Client: My target is a MobA-like NTP transferase domain-containing protein from Bacillota: MAVHVIVLAGAANGGPLREVSSAPNEALVEINGKPMIQYVIDALQEARSIGRIVIVAPPGQLEPHVSGRNLEFVPSRDHIVDNILEALKVLQPEDRFLVISSDVPLITGQIVDDLIALCAQRPADLYYPIVERKVAEERYPGVQRTYVRLREGTFTGGNVFLVHPSIVDRVAPKVRAFLDYRKSPLKMVSLLGWGFTLRYLLLRNLSLRELEEKVSRMLDINGAVVVCPWPEVGIDVDKPSDLGLVESLLK

The starting design is a 66-residue minibinder: MSKKITQAEVVMRFAKAIIESEKSGSYKPLKDWFDFLDDNFDDMNDEAKEAVTDLMGLLRFFAEQF

Here is the predicted structure of the unmutated complex.
């Protein structure tokens, strides 16, 4: 069965990329003359596992600038969770669907297919890819990412995840809280729990399994943290240095 | 060399802040602990700096990845 995909492209160009691009939307920032989102669209259309592609963006903003077969556009809302919910009204998927950011231009159709195949080896409601720091830094020196130290190594997260539609309504309020509180360490600690945080500060010995179990319990789901070898799933373009690196890599 | 803040001291202050916050019903002791981390990071030994850095990495991971 084909996996449908939601591409999140609602972010205005109000951050560091404004220094090098006047595009109104981050998805339209050009890499070698081609909109950043077009690299993602091309990868998704190359992938054999992908069915429908729904792009969530401000109405009319992307349509004249992107190309592809059977692209569907859904008006973006104020919050990323609402963007996903609006896209799901159109998709109405019967099985797991993919959510991907518009700012990961190094992703390929093969990586998308391989990620889906890797996730299929284990039943879960939500699949969250992570990549070991050593793998990411070896392949893409100079890329800066947020890393978490775990017992098995140091990891960064992906901007791609696979979700079963049955859990979306249940997890939405909690995911909304995490996204709303992300700039306050105090609020983040309160969401994670003081005991969990104290233990981590003392022992710094949280395993992959323990992280997976924590997330699963917090969201009341069967969650899977998927270690994958493709840093491309998490190399987003946020700032001019990222853009420069990616331009050199993409001809 | 002497008078460096240790990881044990950082942890103990956190535990105390939790207890005081529960007793008072106020977040102020916990907020003060985060201010302590910010204000004193340069005075921490390497182990304490690493522990605080790892904690902030964990918090950012959850904030940015979820």

How does it sit?

Consultant: Every structure and binding effect here is computed, not observed. Residues numbered up to 66 are the binder's, and those above 100 are the target's.

The binder's three helices cover a largely hydrophobic surface. On helix 1, V11 and F14 meet target L201, while F14 and I18 join Y27 and L30 of helix 2 around target W194. On helix 3, E50 and D54 form salt bridges with target R149 and R204, and L58, L59, F61 and F62 lie against mostly nonpolar side chains. A short tail reaches target T146.

Client: Each step is compared with the best design so far, the baseline. What would you expect the replacement V11M to do to binding?

Consultant: Probably weaken it greatly. V11 rests against target L201 and L202. Methionine also reaches L198, but binder F14 loses its contact with L201, suggesting that the longer side chain disturbs the neighbouring fit.

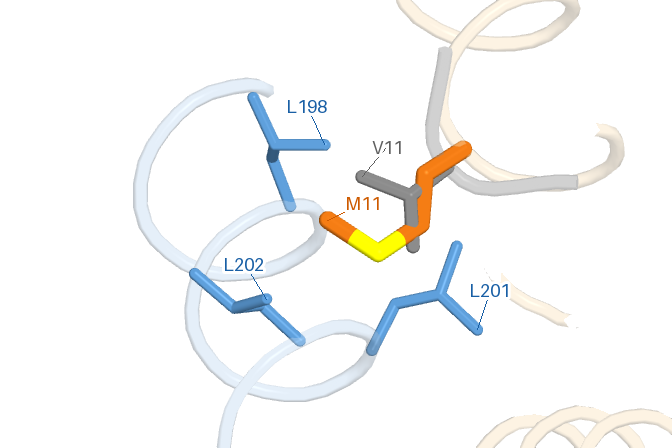
V11M beside target L198, L201 and L202, with the old side chain gray, the new one orange and target residues blue. These views use one predicted model apiece and draw its polar contacts as dashes; a bond that most other predictions lack is treated as absent in the text.

Client: Sort D54N into one of three bins: stronger binder, weaker binder or no change.

Consultant: A much weaker binder, as predicted. D54 on helix 3 pairs with target R149 and R204. Asparagine, similar in shape but neutral, stays against R149 and Y200 yet forms neither salt bridge and loses R204 altogether. The likely cost is giving up those interactions with nothing in return.

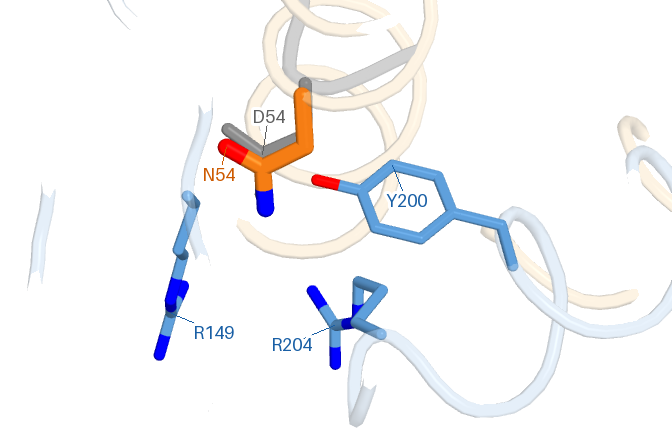
D54N with target R149, Y200 and R204.

Client: Does L30F improve complementarity at the interface?

Consultant: No, predicted binding is about the same. The ring keeps leucine's contact with target W194 and adds L186, while binder A51 and A63 lose touch with R204 and M188, respectively. This helix 2 site seems to accept a larger hydrophobic residue without rewarding it. The starting design remains the baseline.

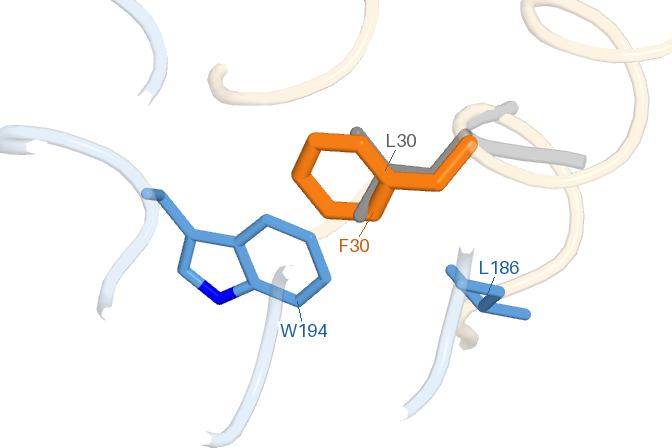
L30F with target L186 and W194.

Client: Does I18Q+E64G make a better or a worse binder?

Consultant: A better binder, by prediction. Q18 still touches target W194, binder A17 and S21 now join it there, and Y27 reaches target S190. In the tail, glycine gives up the hydrogen bond from E64 to T146. Fuller enclosure of the tryptophan may outweigh that loss, though neither replacement can be credited alone. Both enter the baseline.

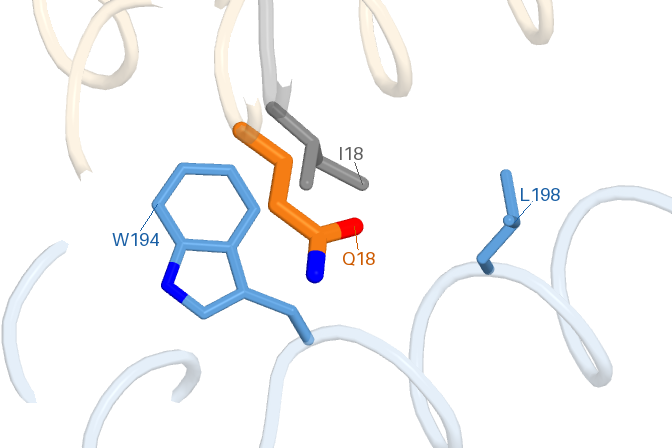
I18Q with target W194 and L198.

Client: What do you expect from E50L+R60N, if anything?

Consultant: Probably no real change in binding. On helix 3, leucine removes the salt bridge from E50 to target R204, while asparagine lies against T146 as arginine did. That bridge appears dispensable, perhaps because D54 also pairs with R204. Neither replacement is kept.

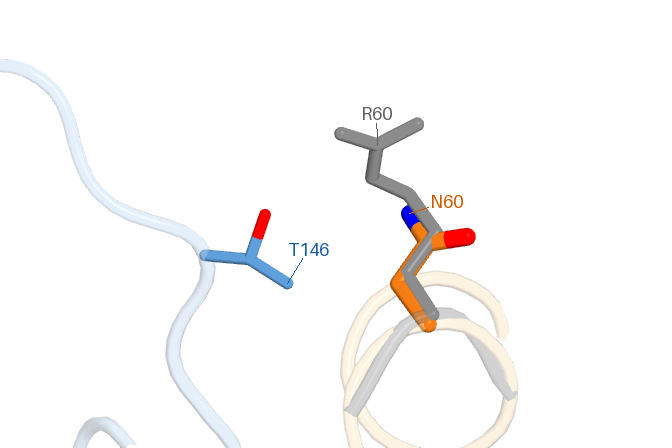
R60N beside target T146.

Client: Where does L30E+E50D belong: stronger, weaker or unchanged?

Consultant: Far weaker, in the predictions. In the baseline, L30 touches target L186, V189 and W194. Glutamate loses V189, and the recently gained contacts of binder A17, S21 and Y27 disappear. The shorter D50 also loses the bridge to R204. Since the previous step tolerates losing that bridge, I suspect the charge in a hydrophobic patch, though the pair does not isolate it.

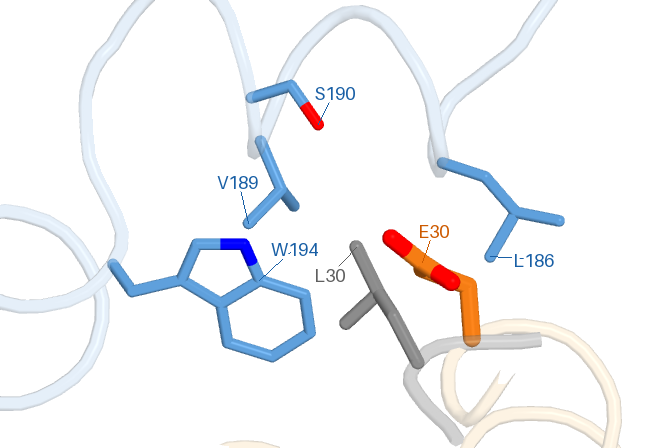
L30E among target L186, V189, S190 and W194.

Client: Does G57N improve the fit to the target?

Consultant: Yes, predicted binding improves. G57 on helix 3 only grazes target T146, Y147 and V148. Asparagine settles against T146 and hydrogen-bonds to the backbone of Y147. A small polar side chain seems well suited to this loop's available backbone, even though binder F62 loses contact with F178 and M218. G57N joins the baseline.

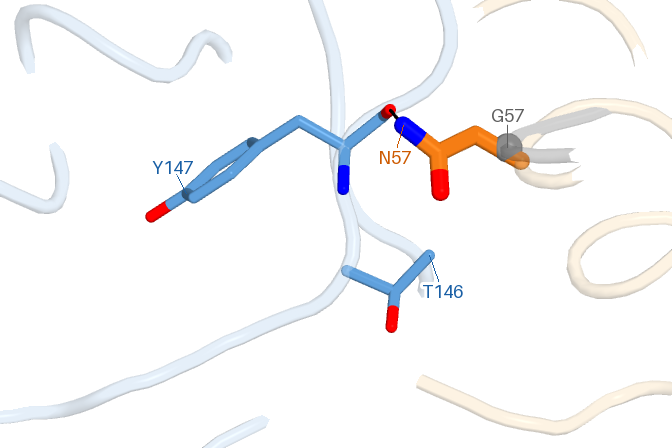
G57N with target T146 and Y147.

Client: Is the binder better or worse with E47D+L59W?

Consultant: Much worse, as modelled. Position 47 hardly reaches target R204 with either acid. Further along helix 3, L59 fits against P185, M188 and V189. Tryptophan loses V189, and binder Y27 and F62 lose L186 and K214, although L58 gains F196. The bulky ring plausibly unsettles the packing, but E47D may contribute.

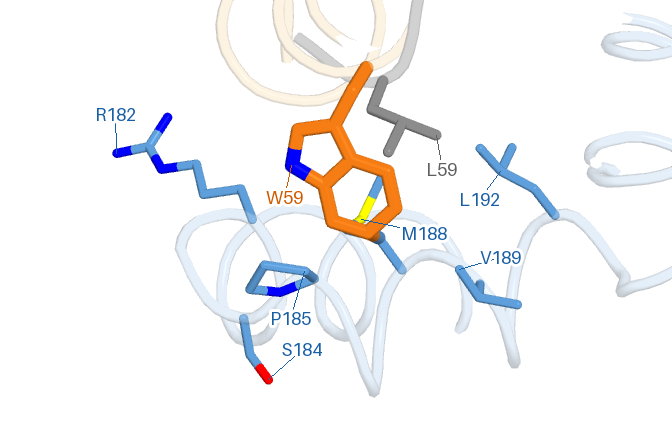
L59W with target residues including P185, M188 and V189.

Client: How would you expect A17V+A51D to affect binding strength?

Consultant: Probably lower it sharply. Valine on helix 1 keeps alanine's contact with target W194. D51 on helix 3 gains a salt bridge with R204 and touches L201, which binder V10 no longer reaches. A carboxylate beside leucine may be costly, or valine may crowd W194. Either way, a new salt bridge does not guarantee a gain.

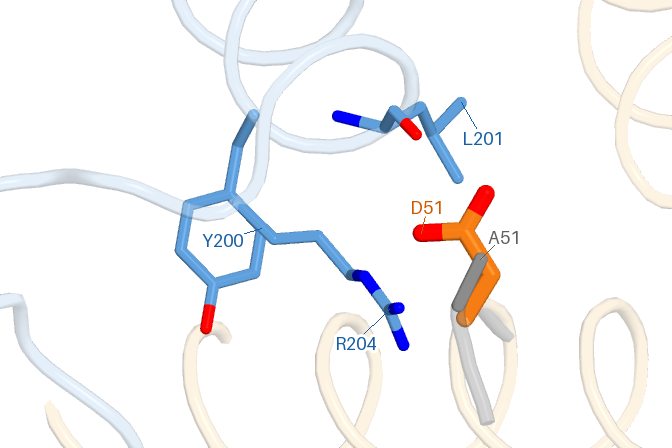
A51D with target Y200, L201 and R204.

Client: Which bin takes L55F: stronger, weaker or no change?

Consultant: No appreciable change is predicted. Leucine and phenylalanine both reach target T197 and L201 from helix 3, so the ring finds no new partner. Nearby, binder F61 trades L211 for T156, and F62 loses K214. The baseline keeps leucine.

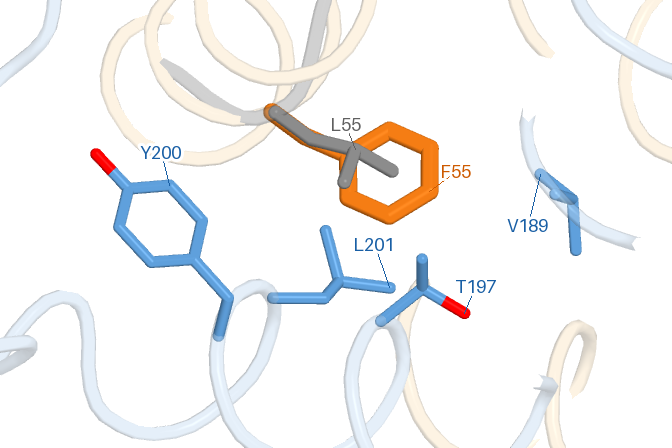
L55F among target V189, T197, Y200 and L201.

Client: Does Q7H+F66K make the interface more complementary?

Consultant: Yes, computed binding improves. On helix 1, histidine keeps glutamine's hydrogen bond to the backbone of target L201 and exchanges the one to L202 for a packing contact. At the tail, F66 rests on T146 and G157. Lysine lies along R145, G157 and G158, hydrogen-bonds to the G158 backbone, and bonds to T146 through its own backbone. That polar anchoring may suit these loops, but the two effects cannot be separated. Both replacements are carried forward.

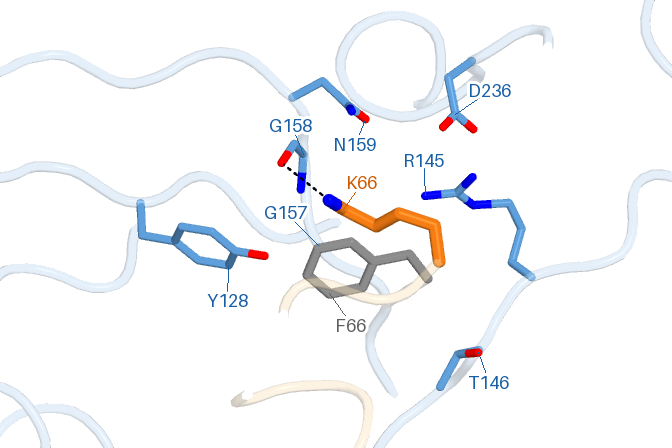
F66K with target residues including R145, T146, G157 and G158.

Client: Would K66R give a better or a worse binder?

Consultant: Neither; it is predicted to stay comparable. Arginine keeps a hydrogen bond from its backbone to target T146 but loses lysine's other contacts. Those may therefore matter less than the backbone anchor or the positive charge both residues share. K66 stays.

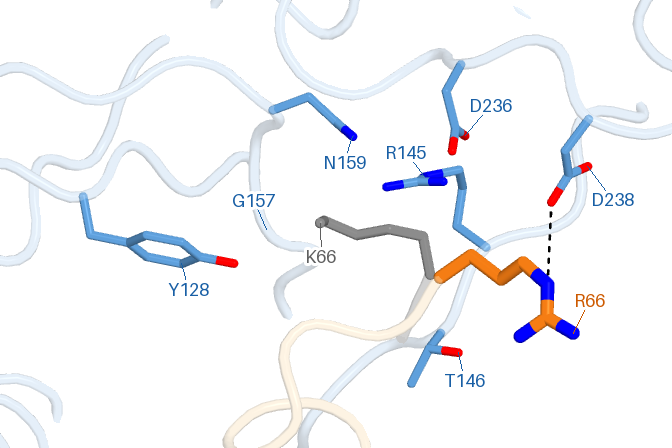
K66R with target residues including R145, T146 and D236.

Client: What should V11L+K31V do to binding?

Consultant: Probably weaken it. Leucine touches target L201 and L202 just as V11 does, and position 31 on helix 2 still meets L186, so the contacts do not explain the drop. Together with V11M, it hints that position 11 prefers compact valine, although K31V could be responsible.

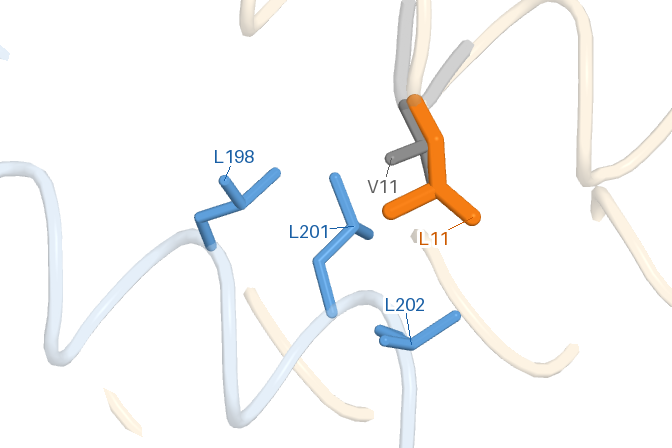
V11L beside target L198, L201 and L202.

Client: Sort F62Y for me: stronger, weaker or unchanged?

Consultant: Weaker, by prediction. Near the end of helix 3, F62 nestles among target F178, L192, F196, L211 and V215. Tyrosine loses F178 and picks up K214. Its hydroxyl is probably poorly accommodated in so nonpolar a pocket, shifting the ring.

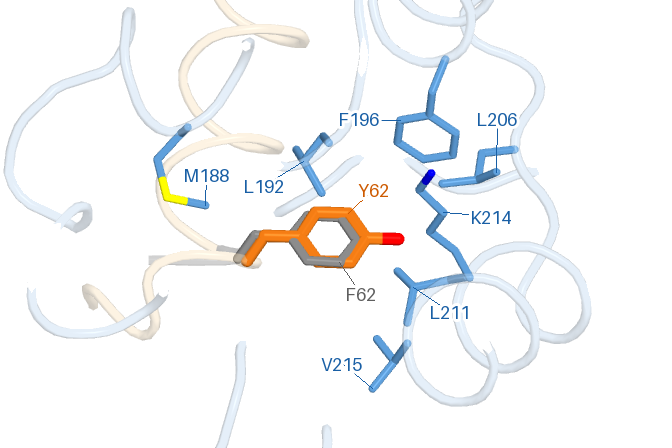
F62Y with target residues including L192, F196, L211, K214 and V215.

Client: Does S21T+Q65E improve complementarity?

Consultant: No, modelled binding is essentially unchanged. Threonine on helix 1 meets target W194 as serine does. In the tail, glutamate loses the hydrogen bond from Q65 to the R182 backbone, and binder L59 slips off M188. That bond seems to contribute little, unless threonine offsets its loss. Neither replacement is kept.

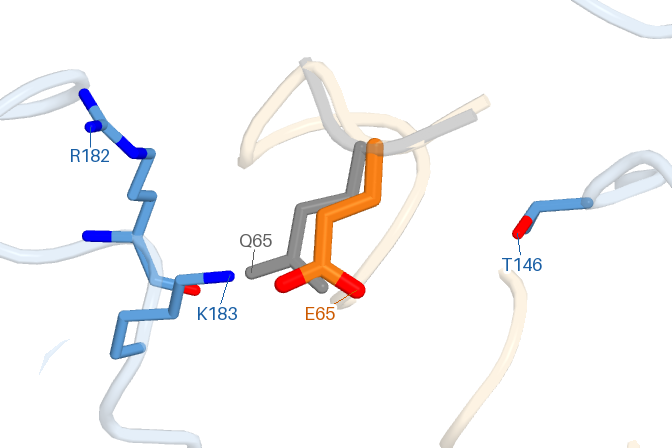
Q65E with target T146, R182 and K183.

Client: Does D54L turn this into a better or a worse binder?

Consultant: Neither; predicted binding stays comparable. Leucine loses both salt bridges but still lies against target R149, Y200 and R204. Binder E47 now pairs with R204, and K66 gains a hydrogen bond to N159. Hydrophobic packing and a substitute bridge may supply the compensation that asparagine lacks, though D54N belongs to an earlier baseline. D54 stays.

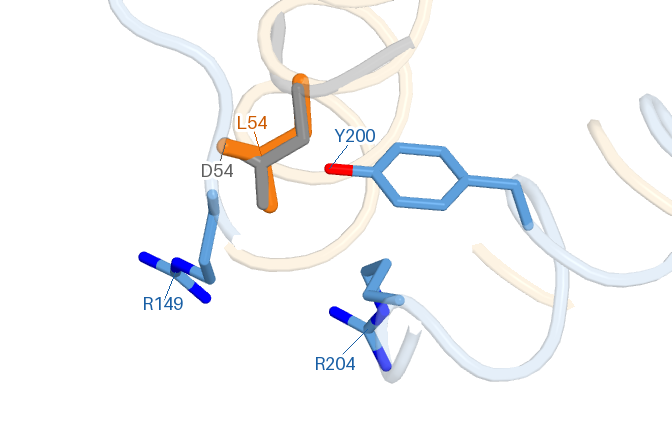
D54L with target R149, Y200 and R204.

Client: What effect on binding would you expect from A17Y+K66D?

Consultant: Probably a large loss. Despite its size, tyrosine on helix 1 scarcely meets target W194, which alanine does touch. D66 gains a salt bridge with R145 and keeps a backbone bond to T146, but loses G157 and G158 and sits near the acidic D236 and D238. Charge repulsion and a poorly fitting tyrosine are both plausible causes.

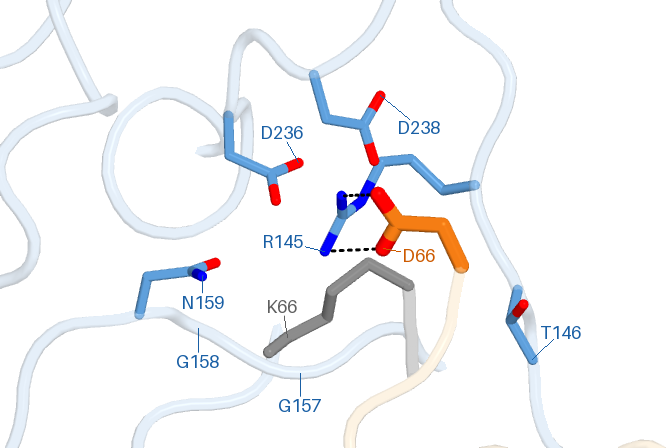
K66D with target residues including R145, T146, D236 and D238.

Client: Which design comes out best overall?

Consultant: The one carrying Q7H+I18Q+G57N+E64G+F66K. It is predicted to bind far better than the start, and its interface is modelled with confidence: MSKKITHAEVVMRFAKAQIESEKSGSYKPLKDWFDFLDDNFDDMNDEAKEAVTDLMNLLRFFAGQK

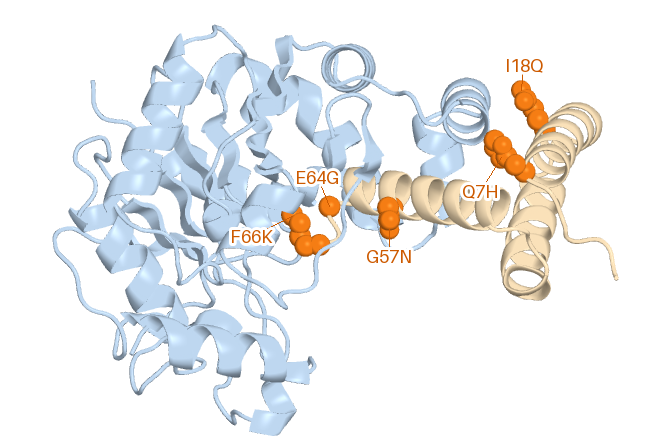
The final complex, with the target pale blue, the binder pale orange and side chains that differ from the start as orange spheres.

Client: What does this target want from a binder?

Consultant: The predictions favor a closely fitted hydrophobic core: V11 and F14 against target L201, leucine or phenylalanine at binder positions 30 and 55, L59 against P185 and V189, and F62 in its nonpolar pocket. In the best design, A17, Q18 and S21 help enclose target W194.

Along the target's loops, they favor polar partners. The clearest case is N57, bonding to the Y147 backbone. Lysine or arginine suits position 66, though lysine's gain comes jointly with H7, as that of G64 does with Q18. Facing target R149 and R204, position 54 accepts aspartate for charge pairing or leucine for packing.

They argue against methionine at 11, asparagine at 54 and tyrosine at 62. With less certainty, because the evidence comes from paired replacements, they also discourage extra bulk at 17 and 59, acids at 30 and 51 beside the hydrophobic surface, and an acid at 66 near target D236 and D238.